Antibody side chains at a loop and helical site on pseudouridine synthase

An aspartate in a loop of the target, pseudouridine synthase, distinguished this site, where it formed hydrogen bonds with two heavy-chain histidines of the starting antibody Fv. All structures and effects on binding were computed predictions, and none was measured.

Target sequence: MPHLRFRAVDPQTVQTLSKPLIDELKPLMDCPREDFTFEYIYSTFFHEGEVSSAYPFVEVLWFDRGQEVQDAVAKVVTSQVRGVIGEDVDVAVIFTALDAKGYYDNGEHY

Starting design: VH: EVQLVESGGGLVQPGGSLRLSCAASGYTNTHIHSHWVRQAPGKGLEWVARVYLEDGETSYNQKFKGRFTLSVDNSKNTAYLQMNSLRAEDTAVYYCARLAPKWWGQGTLVTVSS VL: DIQMTQSPSSLSASVGDRVTITCRSSQSLKNPSSGNSLHWYQQKPGKAPKLLILTASILRSGVPSRFSGSGSGTDFTLTISSLQPEDFATYFCSQSKEDPWTFGQGTKVEIK

Modelled complex:
């Protein structure tokens, strides 16, 4: 279970990333390809009462694998997003560690 | 604290069988693989196989073709390695390991000797 | 299979020395991010391996900063900047680029 949510990254970019991200993240997370979900989320950013420039904002929903794996994943996601969008783009990556008893799959928690 | 504890090692004759166990505690995530890695006396490390804890899907080093079988019992948080048709060259310390692998048990010795 | 070759097979060093160990893979371990699927382990006699470095250069939490990793593609280096008494051990590299995962033959670091 890793579920990646992308804000301010167009759907074609998410589609382009969805294979090379699995290829590289799979051994780091030590899980099969079938576990990965990539979700595009449409969003509008605001600052000081105006529509603002958006920046790629990637949320990783996962079961925790410790800081060093988290650091490696964040570096991979940042580098691959920049490889498509541009090297000068600011990319934010955040992690939301899931509780197994709070995650239900087909009505049963893990 | 994540702990992995192997058991089931021992002395066995060539052609014999053993089942190794890897009991885990301190980690409830079933969305990772459990691995077996072995080390012959005075030798390096050799990856044996892995099993996905969630669905029991396995992958094996082809070197062990059909002799070794992994399984999982998640109700006991335990992975198993069934070893059949054992040979002298299978003598090694067998480690269970998870993630990268980052977590290792202390190993269980398997000795195959007449 | 990807073959992993370490050099040297053993070395003798004194406390305070700078130690370098090399690892060469038979195929590139480079990934789309320019990261590498290469890891370093320390193993003391009678003990399980301990992960030191993930993806060529990321130290595991709790590993002293005197350890560092570098390299890309097929050539990788583990460096101990100032060897300490607790660092006398065998060091292994490994690859997770493809199955089967494979390990270097090891480098034994001994006290002079």
């Amino acid at each position: 279970m890793p579920h990646l949510r992308f804000r301010a990254v167009d759907p074609q970019t998410v589609q382009t990333l969805s294979k090379p991200l699995i290829d590289e993240l799979k051994p780091l997370m030590d899980c099969p390809r079938e576990d990965f979900t990539f979700e595009y989320i449409y969003s509008t950013f605001f600052h000081e009462g105006e529509v603002s420039s958006a920046y790629p904002f990637v949320e990783v929903l996962w079961f925790d694998r410790g800081q060093e794996v988290q650091d490696a994943v964040a570096k991979v996601v940042t580098s691959q997003v920049r490889g498509v969008i541009g090297e000068d783009v600011d990319v934010a990556v955040i992690f939301t560690a899931l509780d197994a008893k709070g995650y239900y799959d087909n009505g049963e928690h893990y | 604290e994540v702990q992995l504890v192997e058991s089931g090692g021992g002395l066995v004759q060539p052609g014999g069988s053993l089942r190794l166990s890897c009991a885990a505690s301190g980690y409830t995530n079933t969305h990772i693989h459990s691995h077996w890695v072995r080390q012959a006396p005075g030798k390096g490390l050799e990856w044996v196989a892995r099993v996905y804890l969630e669905d029991g899907e396995t992958s094996y080093n082809q070197k062990f073709k059909g002799r070794f079988t992994l399984s999982v019992d998640n109700s006991k948080n335990t992975a198993y390695l069934q070893m059949n048709s054992l040979r002298a060259e299978d003598t090694a310390v067998y480690y269970c390991a998870r993630l990268a692998p980052k977590w290792w048990g202390q190993g269980t010795l398997v000795t195959v000797s007449s | 299979d990807i073959q992993m070759t370490q050099s040297p097979s053993s070395l003798s060093a004194s406390v305070g020395d700078r130690v370098t160990i090399t690892c060469r893979s038979s195929q590139s371990l480079k990934n789309p991010s320019s990261g590498n699927s290469l890891h370093w382990y320390q193993q003391k006699p009678g003990k399980a391996p301990k992960l030191l470095i993930l993806t060529a250069s990321i130290l595991r939490s709790g590993v002293p900063s005197r350890f560092s990793g570098s390299g890309s593609g097929t050539d990788f280096t583990l460096t101990i900047s100032s060897l300490q008494p607790e660092d006398f051990a065998t060091y292994f590299c490994s690859q997770s680029k493809e199955d089967p995962w494979t390990f270097g033959q090891g480098t034994k670091v001994e006290i002079k």

Numbering ran sequentially along each chain, without an antibody scheme. The heavy chain surrounded that aspartate, target Asp30, while the light chain lay against the helices bearing target Glu24 and Ala72.

Following the change of light-chain Pro32 to Met, in CDR-L1, the antibody was predicted to bind far less tightly than the starting design. Proline had rested against target Pro20 and Gln80. Methionine kept the former and added a backbone hydrogen bond to target Glu24, but neighbouring light-chain Ser33 lost its hold on target Val76 and Ser79. The rigid proline may have positioned the loop, and it was retained.

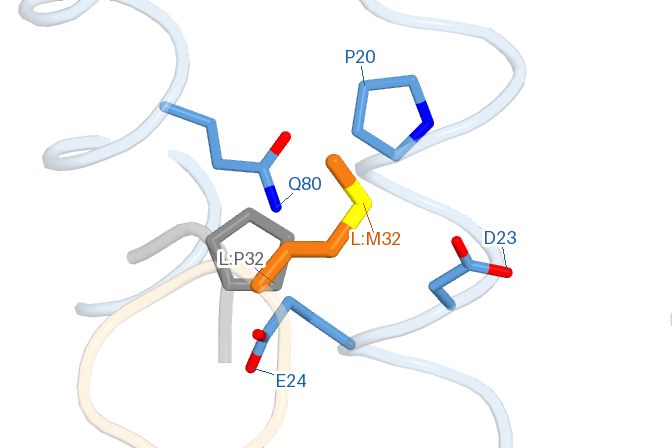
Light-chain Pro32 (gray) to Met (orange), with target Pro20, Asp23, Glu24 and Gln80 in blue. These views use one predicted model apiece and draw its polar contacts as dashes; the text follows the consensus of the predictions, so the two can differ.

For heavy-chain Glu54 to Gln, in CDR-H2, predicted binding stayed about level. Both side chains lay against target Tyr110, suggesting that the charge mattered little. Glutamate remained.

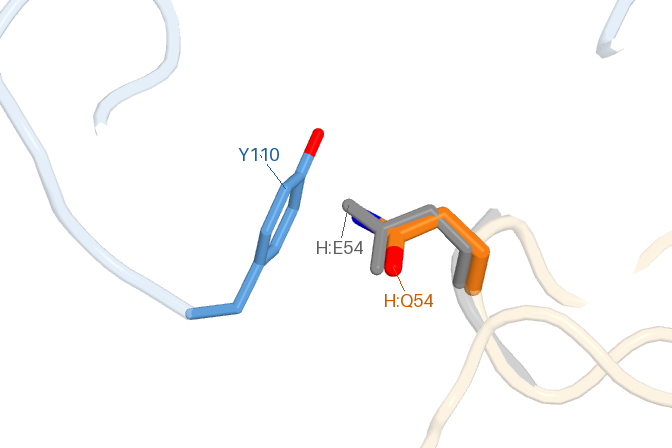
Heavy-chain Glu54 to Gln beside target Tyr110.

Introduced into the running best, light-chain Leu54 to Pro produced a loss in computed binding and was discarded. This framework leucine had touched target Leu28, Glu68 and Val69, whereas proline made no lasting contact. Light-chain Ser61 gained a backbone hydrogen bond to target Glu68, but heavy-chain Lys102 lost its salt bridge to that residue, so the cost probably involved both chains.

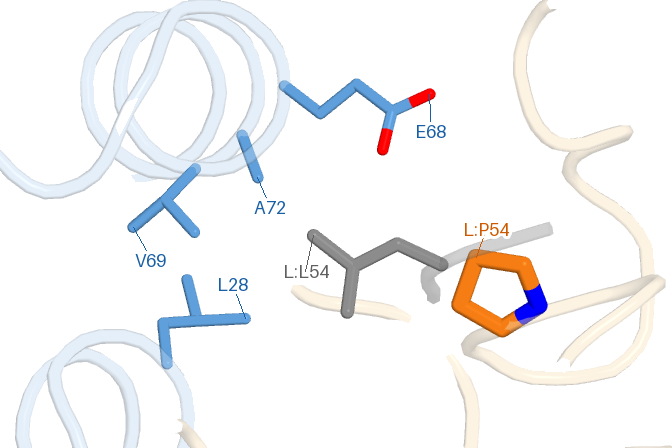
Light-chain Leu54 to Pro, with target Leu28, Glu68, Val69 and Ala72.

In the modelled complex, the design with light-chain Gly35 to Leu bound more favorably than the running best. This CDR-L1 glycine had only grazed target Glu24, while leucine reached target Ala72 and Lys75. The alanine methyl group and the lysine's hydrocarbon stem plausibly offered a nonpolar seat, outweighing the contact lost between light-chain Leu54 and target Leu28. The change was carried forward.

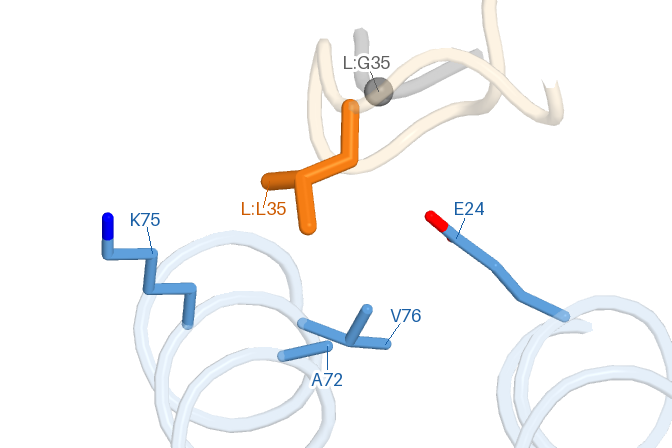
Light-chain Gly35 to Leu, with target Glu24, Ala72, Lys75 and Val76.

The predicted result of changing light-chain Leu54 to Met was poorer binding. Methionine preserved the contacts with target Glu68 and Val69, but light-chain Leu35 parted from target Ala72. Branched leucine, which was kept, seemed to support the local packing better than either flexible methionine or compact proline.

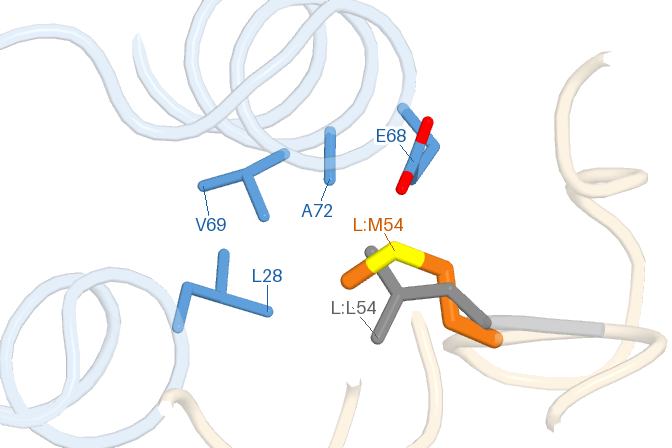
Light-chain Leu54 to Met among target Leu28, Glu68, Val69 and Ala72.

Carrying heavy-chain His33 to Tyr, in CDR-H1, the antibody was expected to attach about as firmly as before. Histidine had contacted target Asp30 and Cys31, hydrogen bonding to the aspartate's side chain and backbone. Tyrosine lost those bonds but covered both residues and target Pro32, so its larger ring may have compensated. Histidine stayed in the running best.

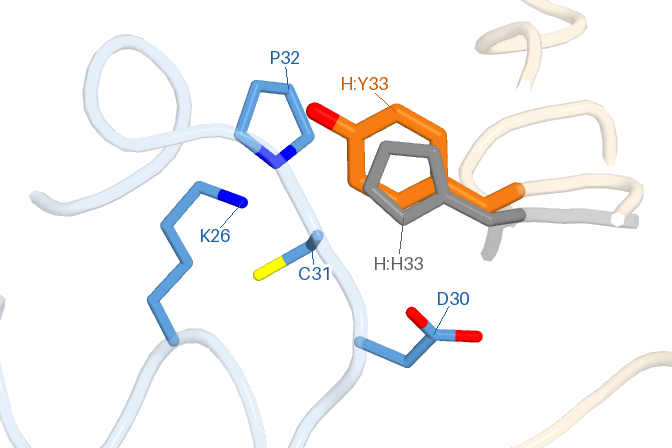
Heavy-chain His33 to Tyr, with target Lys26, Asp30, Cys31 and Pro32.

After the change of light-chain Ile58 to Asn, in CDR-L2, the design was predicted to bind less tightly. Isoleucine had spanned target Glu68, Asp71 and Ala72, while asparagine offered only a hydrogen bond to target Lys75. Despite its charges, this helical face apparently rewarded nonpolar coverage more than a polar link, and isoleucine was retained.

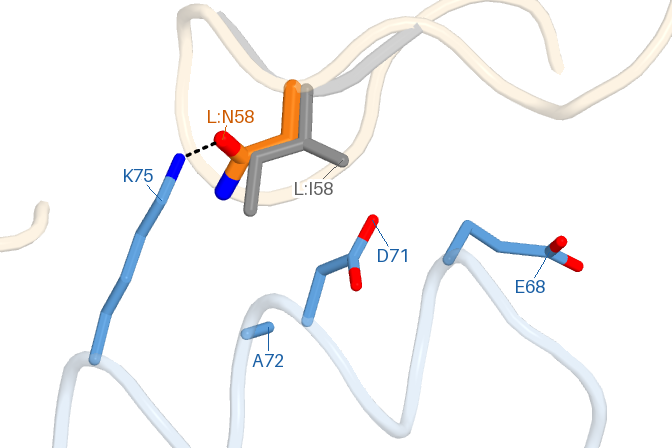
Light-chain Ile58 to Asn, with target Glu68, Asp71, Ala72 and Lys75.

With heavy-chain Arg98 to Lys, in CDR-H3, computed binding held roughly steady. Both residues were positively charged and only skimmed target Asp30, which probably left little to gain or lose. The change was not adopted.

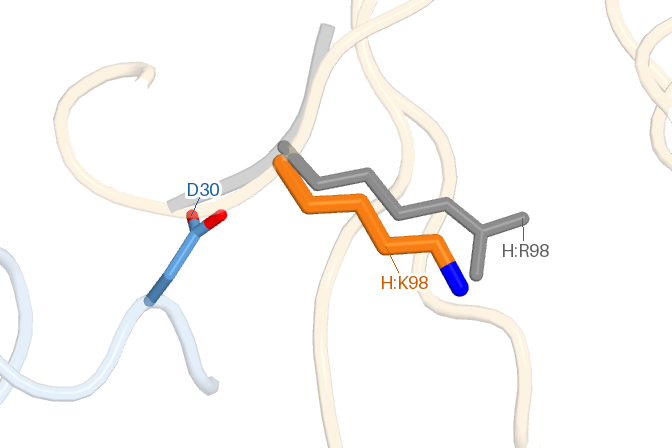
Heavy-chain Arg98 to Lys near target Asp30.

Placed in the running best, light-chain Leu35 to Tyr caused a large loss in predicted binding. Tyrosine left leucine's seat on target Ala72 and Lys75 for target Glu24, Leu28 and Val76, hydrogen bonding to the glutamate's backbone. Meanwhile light-chain Asn31 lost contact with target Glu24, and light-chain Ser33 lost its bond to target Ser79. The bulky ring may have fitted the loop poorly, and leucine was kept.

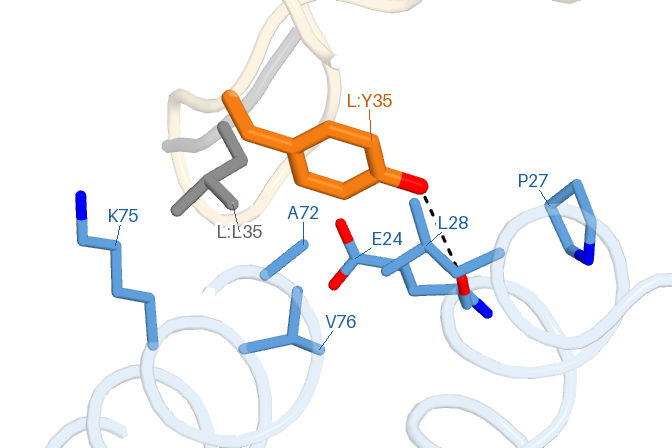
Light-chain Leu35 to Tyr, with target Glu24, Leu28, Ala72, Lys75 and Val76.

Modelled with the target, the design with heavy-chain Ile32 to Asn bound less favorably and was set aside. In the running best this CDR-H1 isoleucine pressed against target Asp30, which asparagine scarcely reached. Close packing seemed more useful here than another polar group.

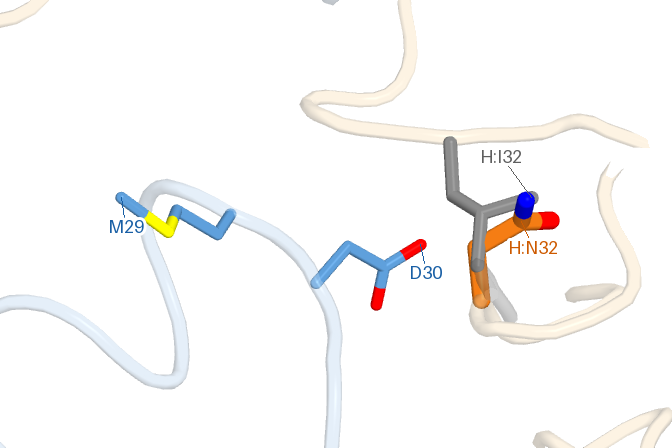
Heavy-chain Ile32 to Asn beside target Met29 and Asp30.

For heavy-chain Leu99 to Phe, in CDR-H3, the prediction was weaker binding. Phenylalanine still met target Arg65, but the backbone hydrogen bond to target Asp30 disappeared. Heavy-chain Ile32 and Lys102 also lost packing against target Asp30 and Glu68, respectively. The larger ring probably shifted the backbone, and leucine remained.

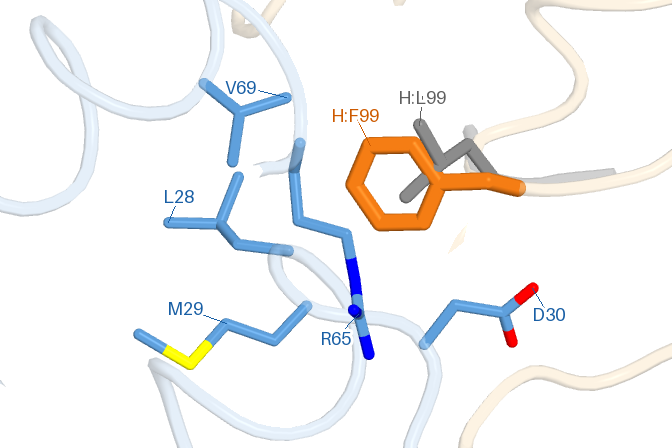
Heavy-chain Leu99 to Phe, with target Met29, Asp30 and Arg65.

Bearing light-chain Ser33 to Gly, in CDR-L1, the antibody was expected to attach far less firmly. Serine had bonded to target Glu24 through side chain and backbone, bonded to target Ser79 through its backbone, and touched target Val76. Glycine kept only the backbone bond to the glutamate, and light-chain Leu35 lost target Lys75. New contacts by the flanking residues apparently could not replace these anchors, and serine was retained.

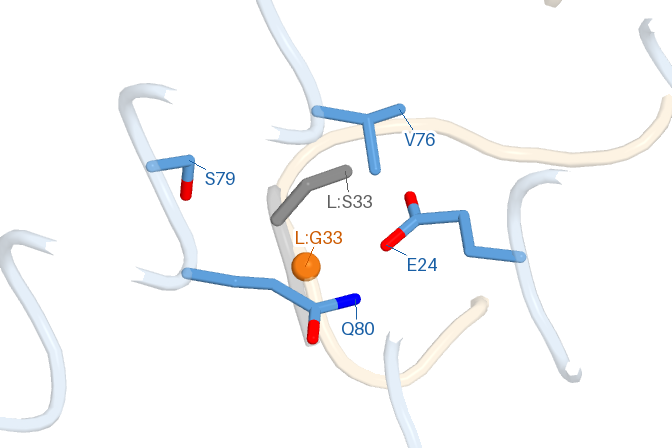
Light-chain Ser33 to Gly, with target Glu24, Val76, Ser79 and Gln80.

Following the change of heavy-chain Tyr52 to Phe, in CDR-H2, the design was predicted to bind more tightly and became the running best. The ring stayed against target Cys31, Pro32 and Asp35, although removing the hydroxyl ended its hydrogen bond to that aspartate. Heavy-chain His31 exchanged contact with target Phe63 for target Asp35, perhaps using room the hydroxyl had occupied.

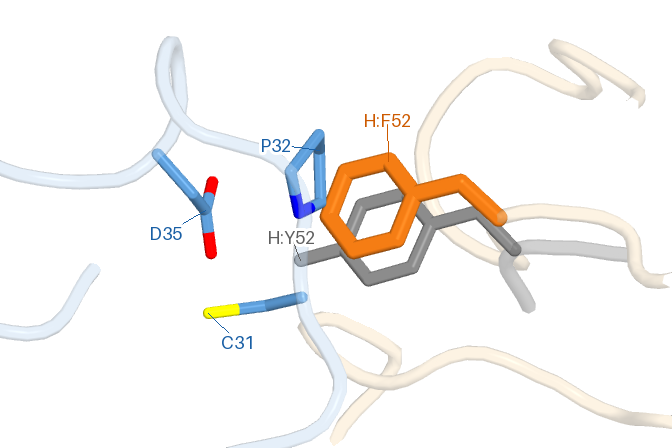
Heavy-chain Tyr52 to Phe, with target Cys31, Pro32 and Asp35.

Introduced into this running best, light-chain Pro32 to Val lowered computed binding and was dropped. Proline had by then only brushed target Glu24, Ser79 and Gln80, whereas valine settled against the glutamine. The contacts did not explain the loss, though a role for proline in shaping the loop would fit the methionine result too.

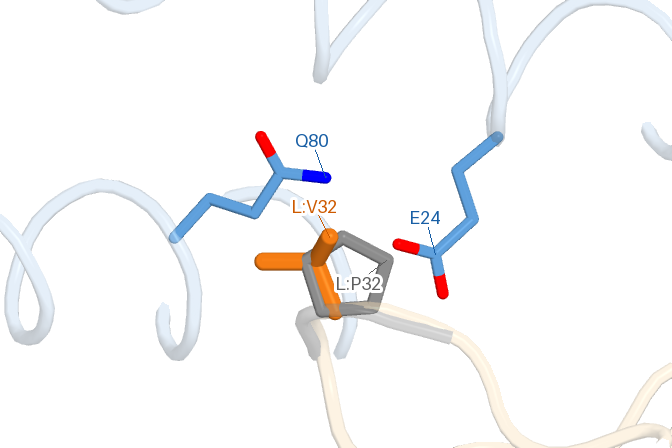
Light-chain Pro32 to Val near target Glu24 and Gln80.

In the modelled complex, light-chain Leu35 to Tyr, now alongside heavy-chain Phe52, gave far less favorable binding than the running best and was not kept. Tyrosine again traded target Ala72 and Lys75 for target Glu24, Leu28 and Val76. No contacts were lost elsewhere this time, suggesting that vacating leucine's seat, or accommodating the ring, was itself costly.

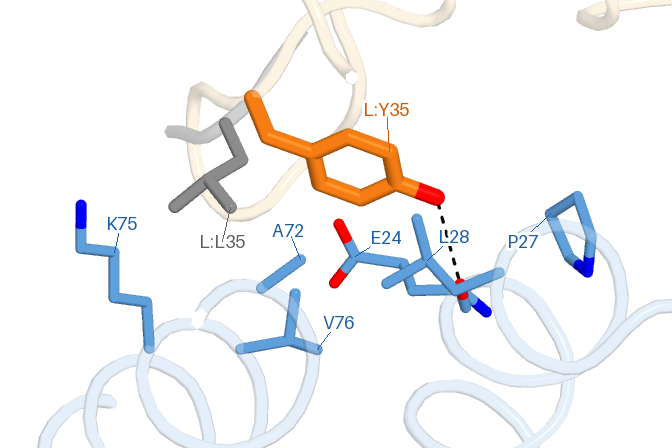
Light-chain Leu35 to Tyr among target Glu24, Pro27, Leu28, Ala72, Lys75 and Val76.

The best design overall combined light-chain Gly35 to Leu with heavy-chain Tyr52 to Phe. Its predicted binding was far better than that of the starting design, with moderate confidence in the modelled interface.

Final design: VH: EVQLVESGGGLVQPGGSLRLSCAASGYTNTHIHSHWVRQAPGKGLEWVARVFLEDGETSYNQKFKGRFTLSVDNSKNTAYLQMNSLRAEDTAVYYCARLAPKWWGQGTLVTVSS VL: DIQMTQSPSSLSASVGDRVTITCRSSQSLKNPSSLNSLHWYQQKPGKAPKLLILTASILRSGVPSRFSGSGSGTDFTLTISSLQPEDFATYFCSQSKEDPWTFGQGTKVEIK

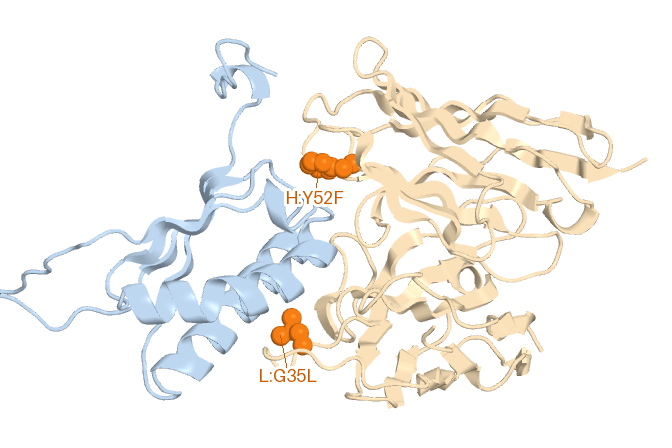
The final complex, with the target pale blue, the antibody pale orange and the changed side chains as orange spheres.

Around target Asp30, the predictions favored packing from heavy-chain Ile32 and a backbone hydrogen bond from heavy-chain Leu99, with phenylalanine at heavy-chain position 52 covering target Cys31, Pro32 and Asp35. Heavy-chain His33 and His35 supplied further bonds to target Asp30, although tyrosine was tolerated in place of the former and the latter went untested. Along the target helix from Glu68 to Lys75, they favored branched aliphatic side chains, namely light-chain Leu35, Leu54 and Ile58, supported by rigid light-chain Pro32 and by light-chain Ser33 bonding to target Glu24. They weighed against bulky aromatic rings at light-chain position 35 or heavy-chain position 99, asparagine in place of either isoleucine, proline or methionine at light-chain position 54, and loss of the proline or anchoring serine of CDR-L1.